# Interface mutations in an antibody Fv against a NifU N-terminal domain protein

The target is a bacterial NifU N-terminal domain-containing protein from the NIF system for FeS cluster assembly. Its site spans helices, strands and loops, mixing aromatic and aliphatic side chains with charged ones.

Target sequence: MIIDHLEDNQVFESTKLVDHFLNPRNVGIIEGTSYQAIVGDPKCGDYIELYIKIDDEKLTDIKYLVYGCMGAIATSSALTEIAKNKTITEALKITDNDVISFLGGIPEHKKHCSLLGVLALQLALKKYIEVKSNEEGV

Starting Fv: VH: QITLKESGPTLVKPTQTLTLTCTVSGFSLRTYVVHWIRQPPGKALEWLGVIFANGKKHYNAAFMSRLTITKDNSKNQVVLTMNNMDPVDTATYYCARPINSSKIFAYWGQGTLVTVSS VL: DIQMTQSPSSLSASVGDRVTITCKASQDIDYPLAWYQQKPGKAPKLLIYDAPFLHTGVPDRFSGSGYGTDFTFTISSLQPEDIATYFCQQYRYGDNTFGQGTKLEIK

Here is the predicted structure of the unmutated complex.
Amino acid sequence: MIIDHLEDNQVFESTKLVDHFLNPRNVGIIEGTSYQAIVGDPKCGDYIELYIKIDDEKLTDIKYLVYGCMGAIATSSALTEIAKNKTITEALKITDNDVISFLGGIPEHKKHCSLLGVLALQLALKKYIEVKSNEEGV
Amino acid sequence: QITLKESGPTLVKPTQTLTLTCTVSGFSLRTYVVHWIRQPPGKALEWLGVIFANGKKHYNAAFMSRLTITKDNSKNQVVLTMNNMDPVDTATYYCARPINSSKIFAYWGQGTLVTVSS
Amino acid sequence: DIQMTQSPSSLSASVGDRVTITCKASQDIDYPLAWYQQKPGKAPKLLIYDAPFLHTGVPDRFSGSGYGTDFTFTISSLQPEDIATYFCQQYRYGDNTFGQGTKLEIK
């Protein structure tokens, strides 16, 4: 078996994508002090509810509930693995392409699902920054 | 091992309220979701609704006016309540858990036949 | 509201035959489509998800393909234990809908 390209290697792509679909990491909620964002609508299709906990400007915990397709679940799982223990500055720089690369590629027609996780993380981080600015603006 | 089991009445009179309980084991209702799906005799499956791990609900539009799904995480129970039963509601009622939080139903209860008859 | 229409509604085939069942969505659903096997008196059993992906433990004589509105389920070599009704399911939109089923019998 010759494995030269991500585009030509469905087995490699399937392995990472399927693993994060079947064994998603960091599923759940964070009770107590956390920042939350919701993207999507379960009545219309896919959605994610993302929770982050921040200590000393680092994401010390990140959890989510996602309802959706294989891509939505796998990209949400991958996103949380990339973001965990990152600083706020590092986490703000995470892109959809970073998530796709982590999974070893995603078929083009499945890529719409990856926008939920990264967008949700950005919204949750913006909430933290707004709260912090208000607390320190004295 | 993941298991689901439906329990409740097998005979209901028209206009009465049906209450079915799904008892689960092998996973936490704090993290995973359970759906209700029914199958009239000889007909297609009909998705009824879901309660999400955070308690939010999504019901099939055709049934939403008379459908309630609740859960008790500590008892490992998901409860279906369906008001104003009619003979056309005669069906086998299943609870099912998808693969993780998808909509792909890998785990099913054995089902319970509910007959709606005078 | 998305309707899933299966063809044929029933079919008979011999052991060893290649069997093909189709599912057509009333509108574009991309790829979220699953196939189930249901034997009389039993709950459905998941065979295939996201169009071509085989569920764990399902024999490789079962396969699926398709995208958009037209989806195909195939049994490459029919076995006696494959007598069942087969259903498709779309899960692109929240109200999930199932096909009416195809009853498969062996001659």

Numbering is sequential along each chain. Binder residues are marked VH or VL, and all others belong to the target. However plausible they look, the structures and binding effects here are computed, not measured.

## VH S102Q

The starting Fv is our first running best. In its CDR-H3, the small VH S102 rests against target F21. The predicted effect of VH S102Q on binding is detrimental.

The variant has no reliable pose, so we can only infer that glutamine is too long for the space beside the ring. Serine stays.

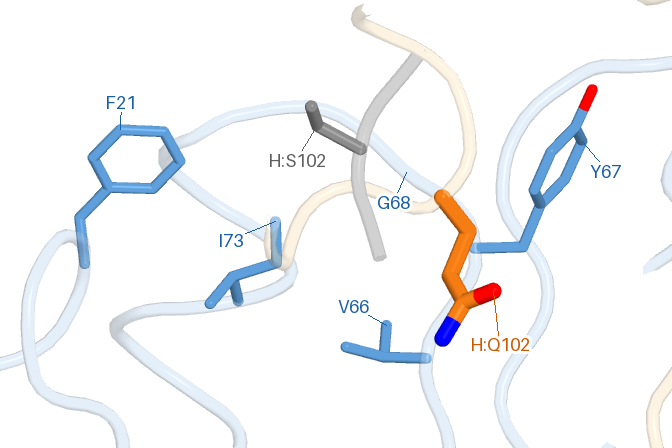
VH S102Q, with the old side chain in gray, the new one in orange, and target F21, V66, Y67, G68 and I73 in blue. Throughout, dashed lines are the polar contacts of just the one model drawn; some don't hold up in repeat predictions, and the text doesn't count them.

## VH T31F

VH T31, in CDR-H1, touches V27 on a target loop. In terms of predicted binding, VH T31F is neither a gain nor a loss relative to the running best.

The phenylalanine lies against neighbouring G28 instead, apparently trading one modest contact for another. The mutation is not carried forward.

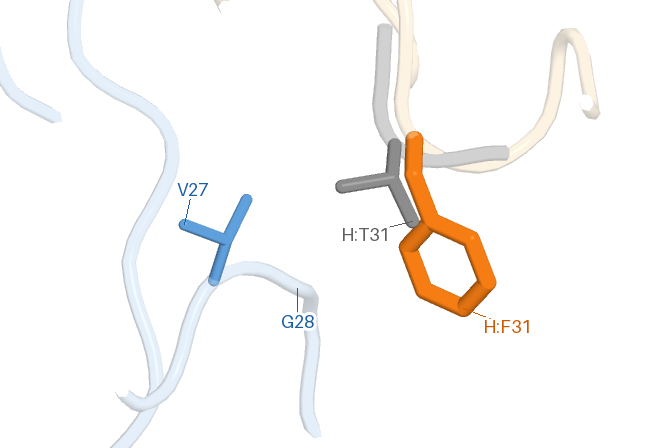
VH T31F beside target V27 and G28.

## VH H58Y

In CDR-H2, VH H58 leans on target K43. Here VH H58Y keeps modelled binding steady.

The tyrosine meets P42 instead, while VH K56 picks up a hydrogen bond to target Y47. These changes seem to balance out, and histidine remains.

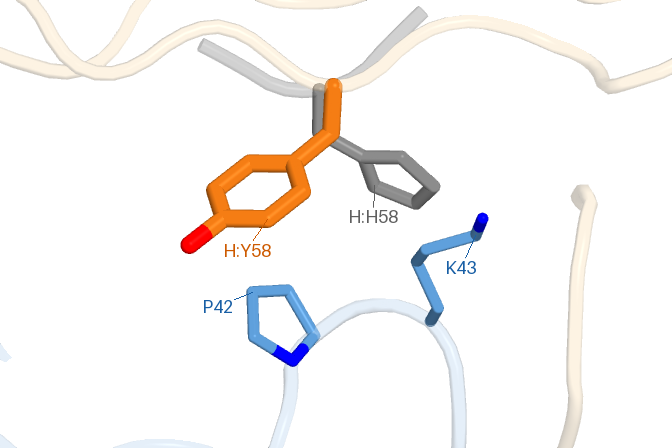
VH H58Y with target P42 and K43.

## VL D50R

Consider VL D50R, which reverses the charge of a CDR-L2 residue lying against target M70. Relative to the running best, predicted affinity is lowered.

This design cannot be placed on the target with confidence. Target K110 is nearby in the earlier pose, so a long, positive arginine may suffer both repulsion and crowding. Aspartate is retained.

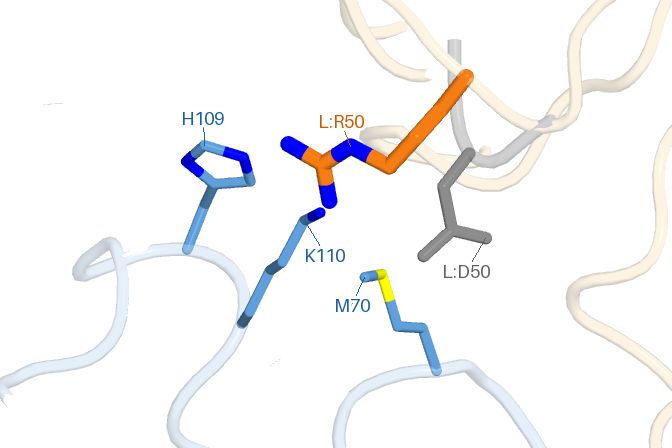
VL D50R laid onto the earlier design's pose, with target M70, H109 and K110.

## VH N100L

VH N100, in CDR-H3, hydrogen-bonds to the backbone of target F21 and L22 and sits against P24. The computed effect of VH N100L on binding is unfavorable.

No dependable pose emerges. Leucine is similar in size to asparagine, but its side chain cannot hydrogen-bond, so it probably leaves those backbone groups without a partner. Asparagine stays.

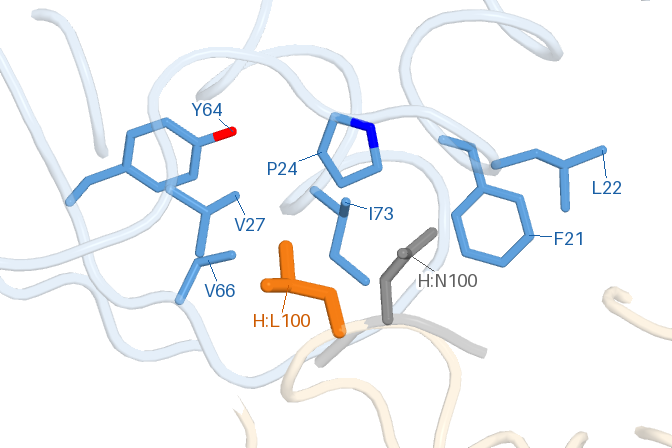
VH N100L among target residues including F21, L22 and P24.

## VL Y49R

VL Y49 is a framework residue that contacts target F21. In terms of expected binding, VL Y49R is a step backward from the running best.

The new contacts are uncertain, but a flexible, charged arginine is plausibly a poor substitute for an aromatic ring on this hydrophobic helix face. The running best keeps its tyrosine.

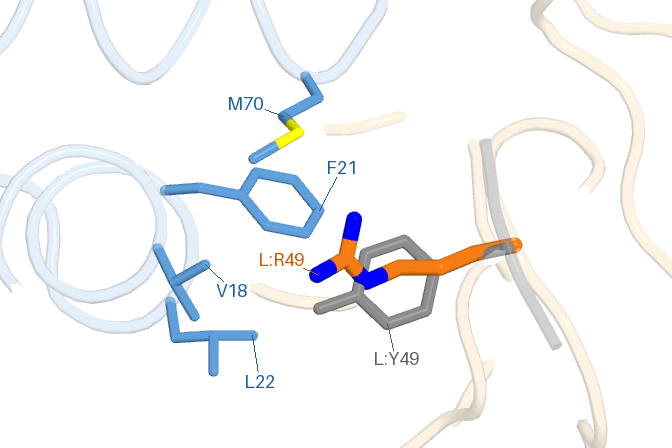
VL Y49R with target V18, F21, L22 and M70.

## VL N96D

VL N96, in CDR-L3, makes no consistent contact with the target. Here VL N96D lowers predicted binding.

The complex is not confidently modelled, and the contacts do not explain the loss. The added charge might disturb the neighbouring binder loops, but that is a guess. The mutation is dropped.

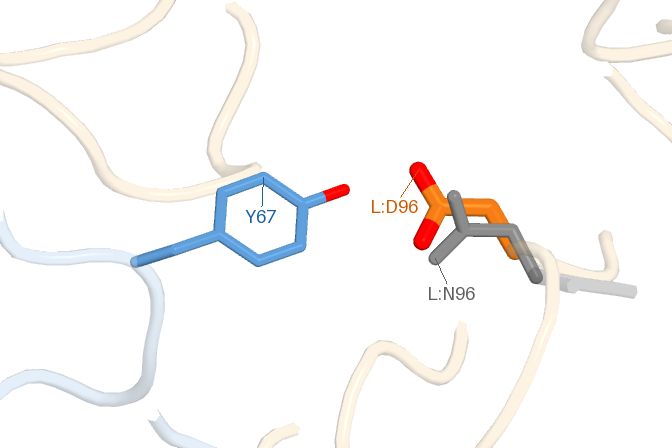
VL N96D shown with target Y67.

## VH F52Y

Consider VH F52Y, which adds a hydroxyl to a CDR-H2 ring touching target P42 and Y67. Relative to the running best, computed affinity is neither raised nor lowered.

The tyrosine keeps Y67 but gives up P42, and VH T31 loses its contact with V27. Those two contacts may contribute little. Phenylalanine remains.

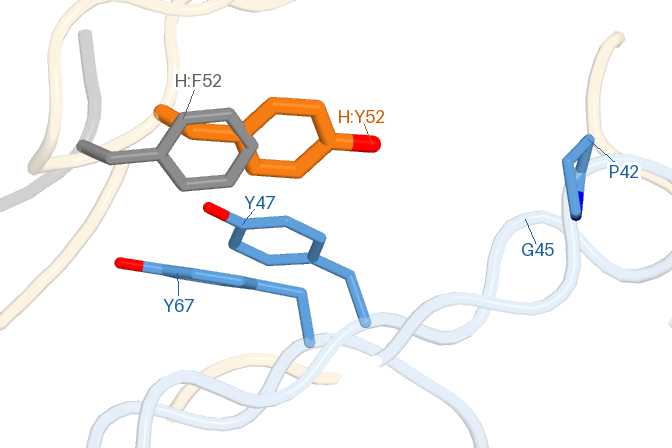
VH F52Y with target P42, G45, Y47 and Y67.

## VL F53I

VL F53, in CDR-L2, covers target V18 and M70. The predicted effect of VL F53I on binding is neutral.

Isoleucine reaches only M70, which suggests that a smaller hydrophobic side chain is enough here. The starting Fv is still the running best.

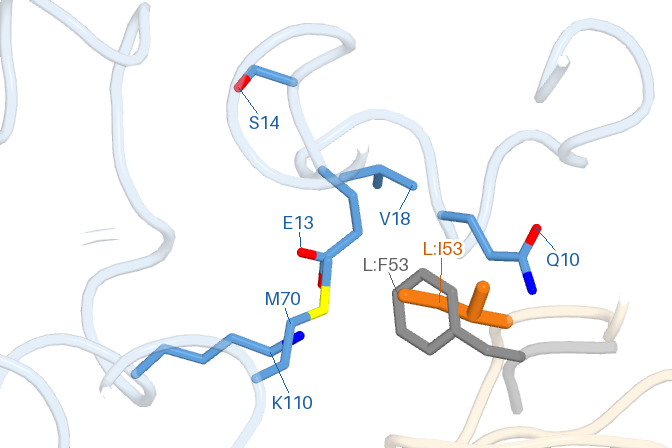
VL F53I with nearby target residues, including V18 and M70.

## VH A53W

VH A53, in CDR-H2, only grazes target L65. In terms of predicted binding, VH A53W is a large improvement over the running best.

The tryptophan spreads across the strand residues Y47, E49, L65, V66 and Y67 and hydrogen-bonds to E49. Alanine probably leaves this surface uncovered, whereas an indole offers both a broad face for packing and an NH for the carboxylate.

Nearby, VH T31 shifts from V27 to L65, and VH S101 loses its hydrogen bond to the V66 backbone. This design becomes the running best.

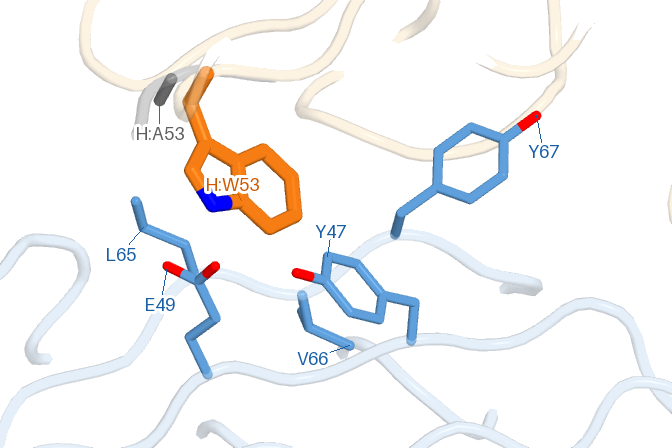
VH A53W with target Y47, E49, L65, V66 and Y67.

## VH K56E

With VH W53 in place, VH K56 in the same loop just brushes target Y47. Here the charge reversal VH K56E leaves expected binding about the same.

The glutamate finds no lasting partner, and Y47 loses both its packing with VH F52 and its hydrogen bond with VH N54. Charge seems to matter little at this peripheral position, and lysine stays.

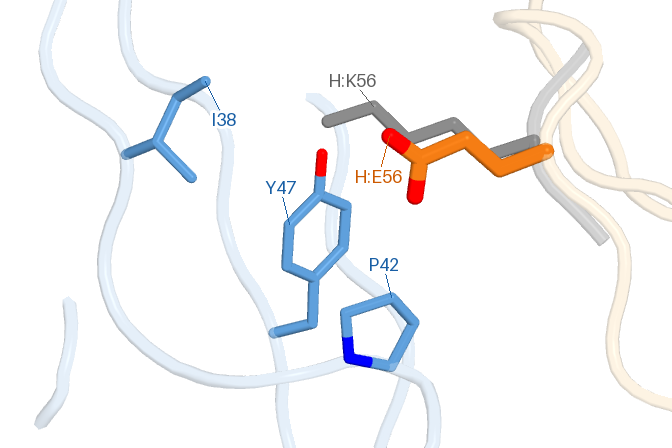
VH K56E with target I38, P42 and Y47.

## VH S101N

Consider VH S101N, at a CDR-H3 position whose backbone now hydrogen-bonds to the backbone of target G68. Relative to the running best, predicted affinity is raised.

Asparagine makes the same main-chain bond, so the contacts do not account for the gain. It may favor the loop's bound conformation. The mutation is carried forward alongside VH A53W.

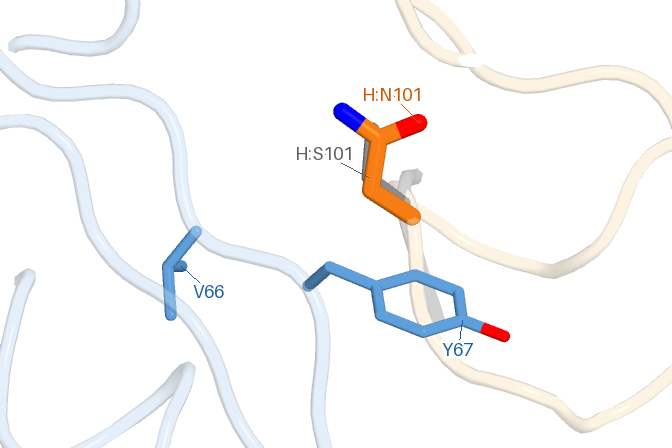
VH S101N beside target V66 and Y67.

## VL Y31D

VL Y31, in CDR-L1, lies against target H109 and K110. The modelled effect of VL Y31D on binding is favorable.

The aspartate hydrogen-bonds to H109 and forms a salt bridge with K110, and VL D50 gains its own salt bridge to that lysine. This basic patch appears better served by a carboxylate than by a ring, which also fits the outcome of VL D50R. The mutation joins the running best.

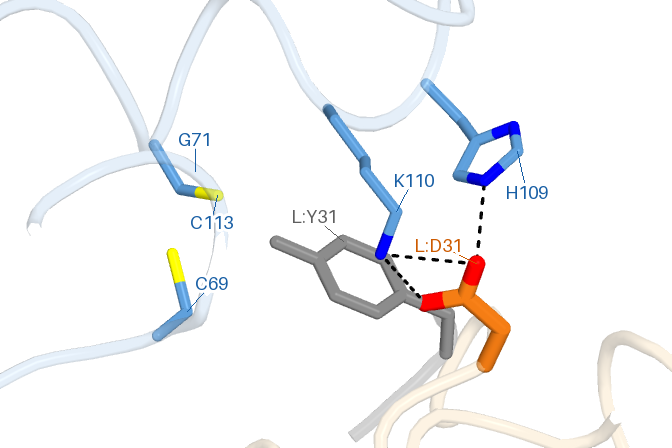
VL Y31D with target C69, G71, H109, K110 and C113.

## VH F52I

VH F52 still contacts target P42 and Y67. In terms of computed binding, VH F52I is level with the running best.

Isoleucine touches Y47 and Y67, and VH V50 now meets Y67 too. Phenylalanine, tyrosine and isoleucine all preserve the Y67 contact, so nonpolar packing seems to matter more here than aromaticity. The mutation is not kept.

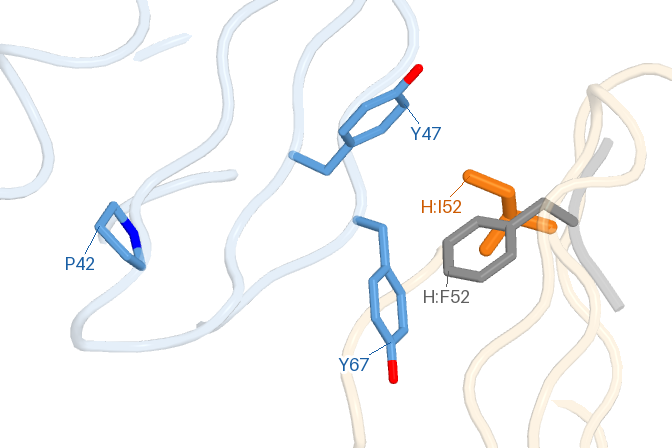
VH F52I with target P42, Y47 and Y67.

## The design with VH A53W, VH S101N and VL Y31D

The best design overall carries these three mutations. It is predicted to bind far better than the start, and its interface is modelled with confidence.

Final Fv: VH: QITLKESGPTLVKPTQTLTLTCTVSGFSLRTYVVHWIRQPPGKALEWLGVIFWNGKKHYNAAFMSRLTITKDNSKNQVVLTMNNMDPVDTATYYCARPINNSKIFAYWGQGTLVTVSS VL: DIQMTQSPSSLSASVGDRVTITCKASQDIDDPLAWYQQKPGKAPKLLIYDAPFLHTGVPDRFSGSGYGTDFTFTISSLQPEDIATYFCQQYRYGDNTFGQGTKLEIK

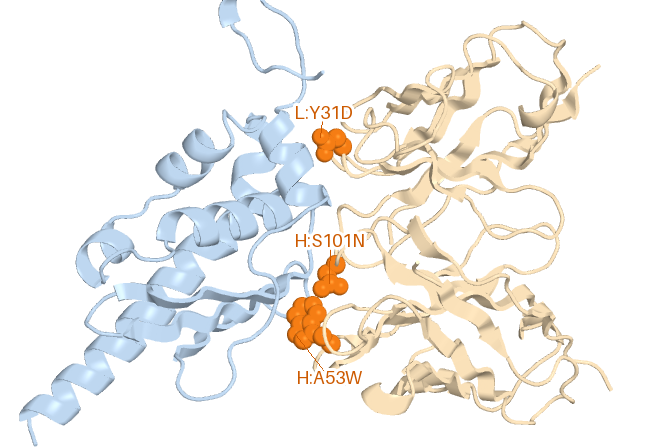
The whole final complex, with the target in pale blue, the binder in pale orange, and the side chains from VH A53W, VH S101N and VL Y31D as orange spheres.

## What this target wants from a binder

On the target's strands, the predictions favor tryptophan at VH 53, the source of the largest gain, packing broadly and donating a hydrogen bond to E49. Beside it, VH N54 hydrogen-bonds to Y47 and E49, while VH 52 accepts aromatic or branched side chains against Y67.

Around target F21, they favor a hydrogen-bonding asparagine at VH 100, a small residue at VH 102 and an aromatic ring at VL 49. Asparagine is preferred over serine at VH 101, for unclear reasons. Facing H109 and K110, they favor aspartates at VL 31 and VL 50.

The substitutions tried at VH 31, VH 56, VH 58 and VL 53 make little predicted difference. The predictions argue against arginine at VL 49 or VL 50, leucine at VH 100, glutamine at VH 102, and aspartate at VL 96, even though the original residue there has no steady contact with the target.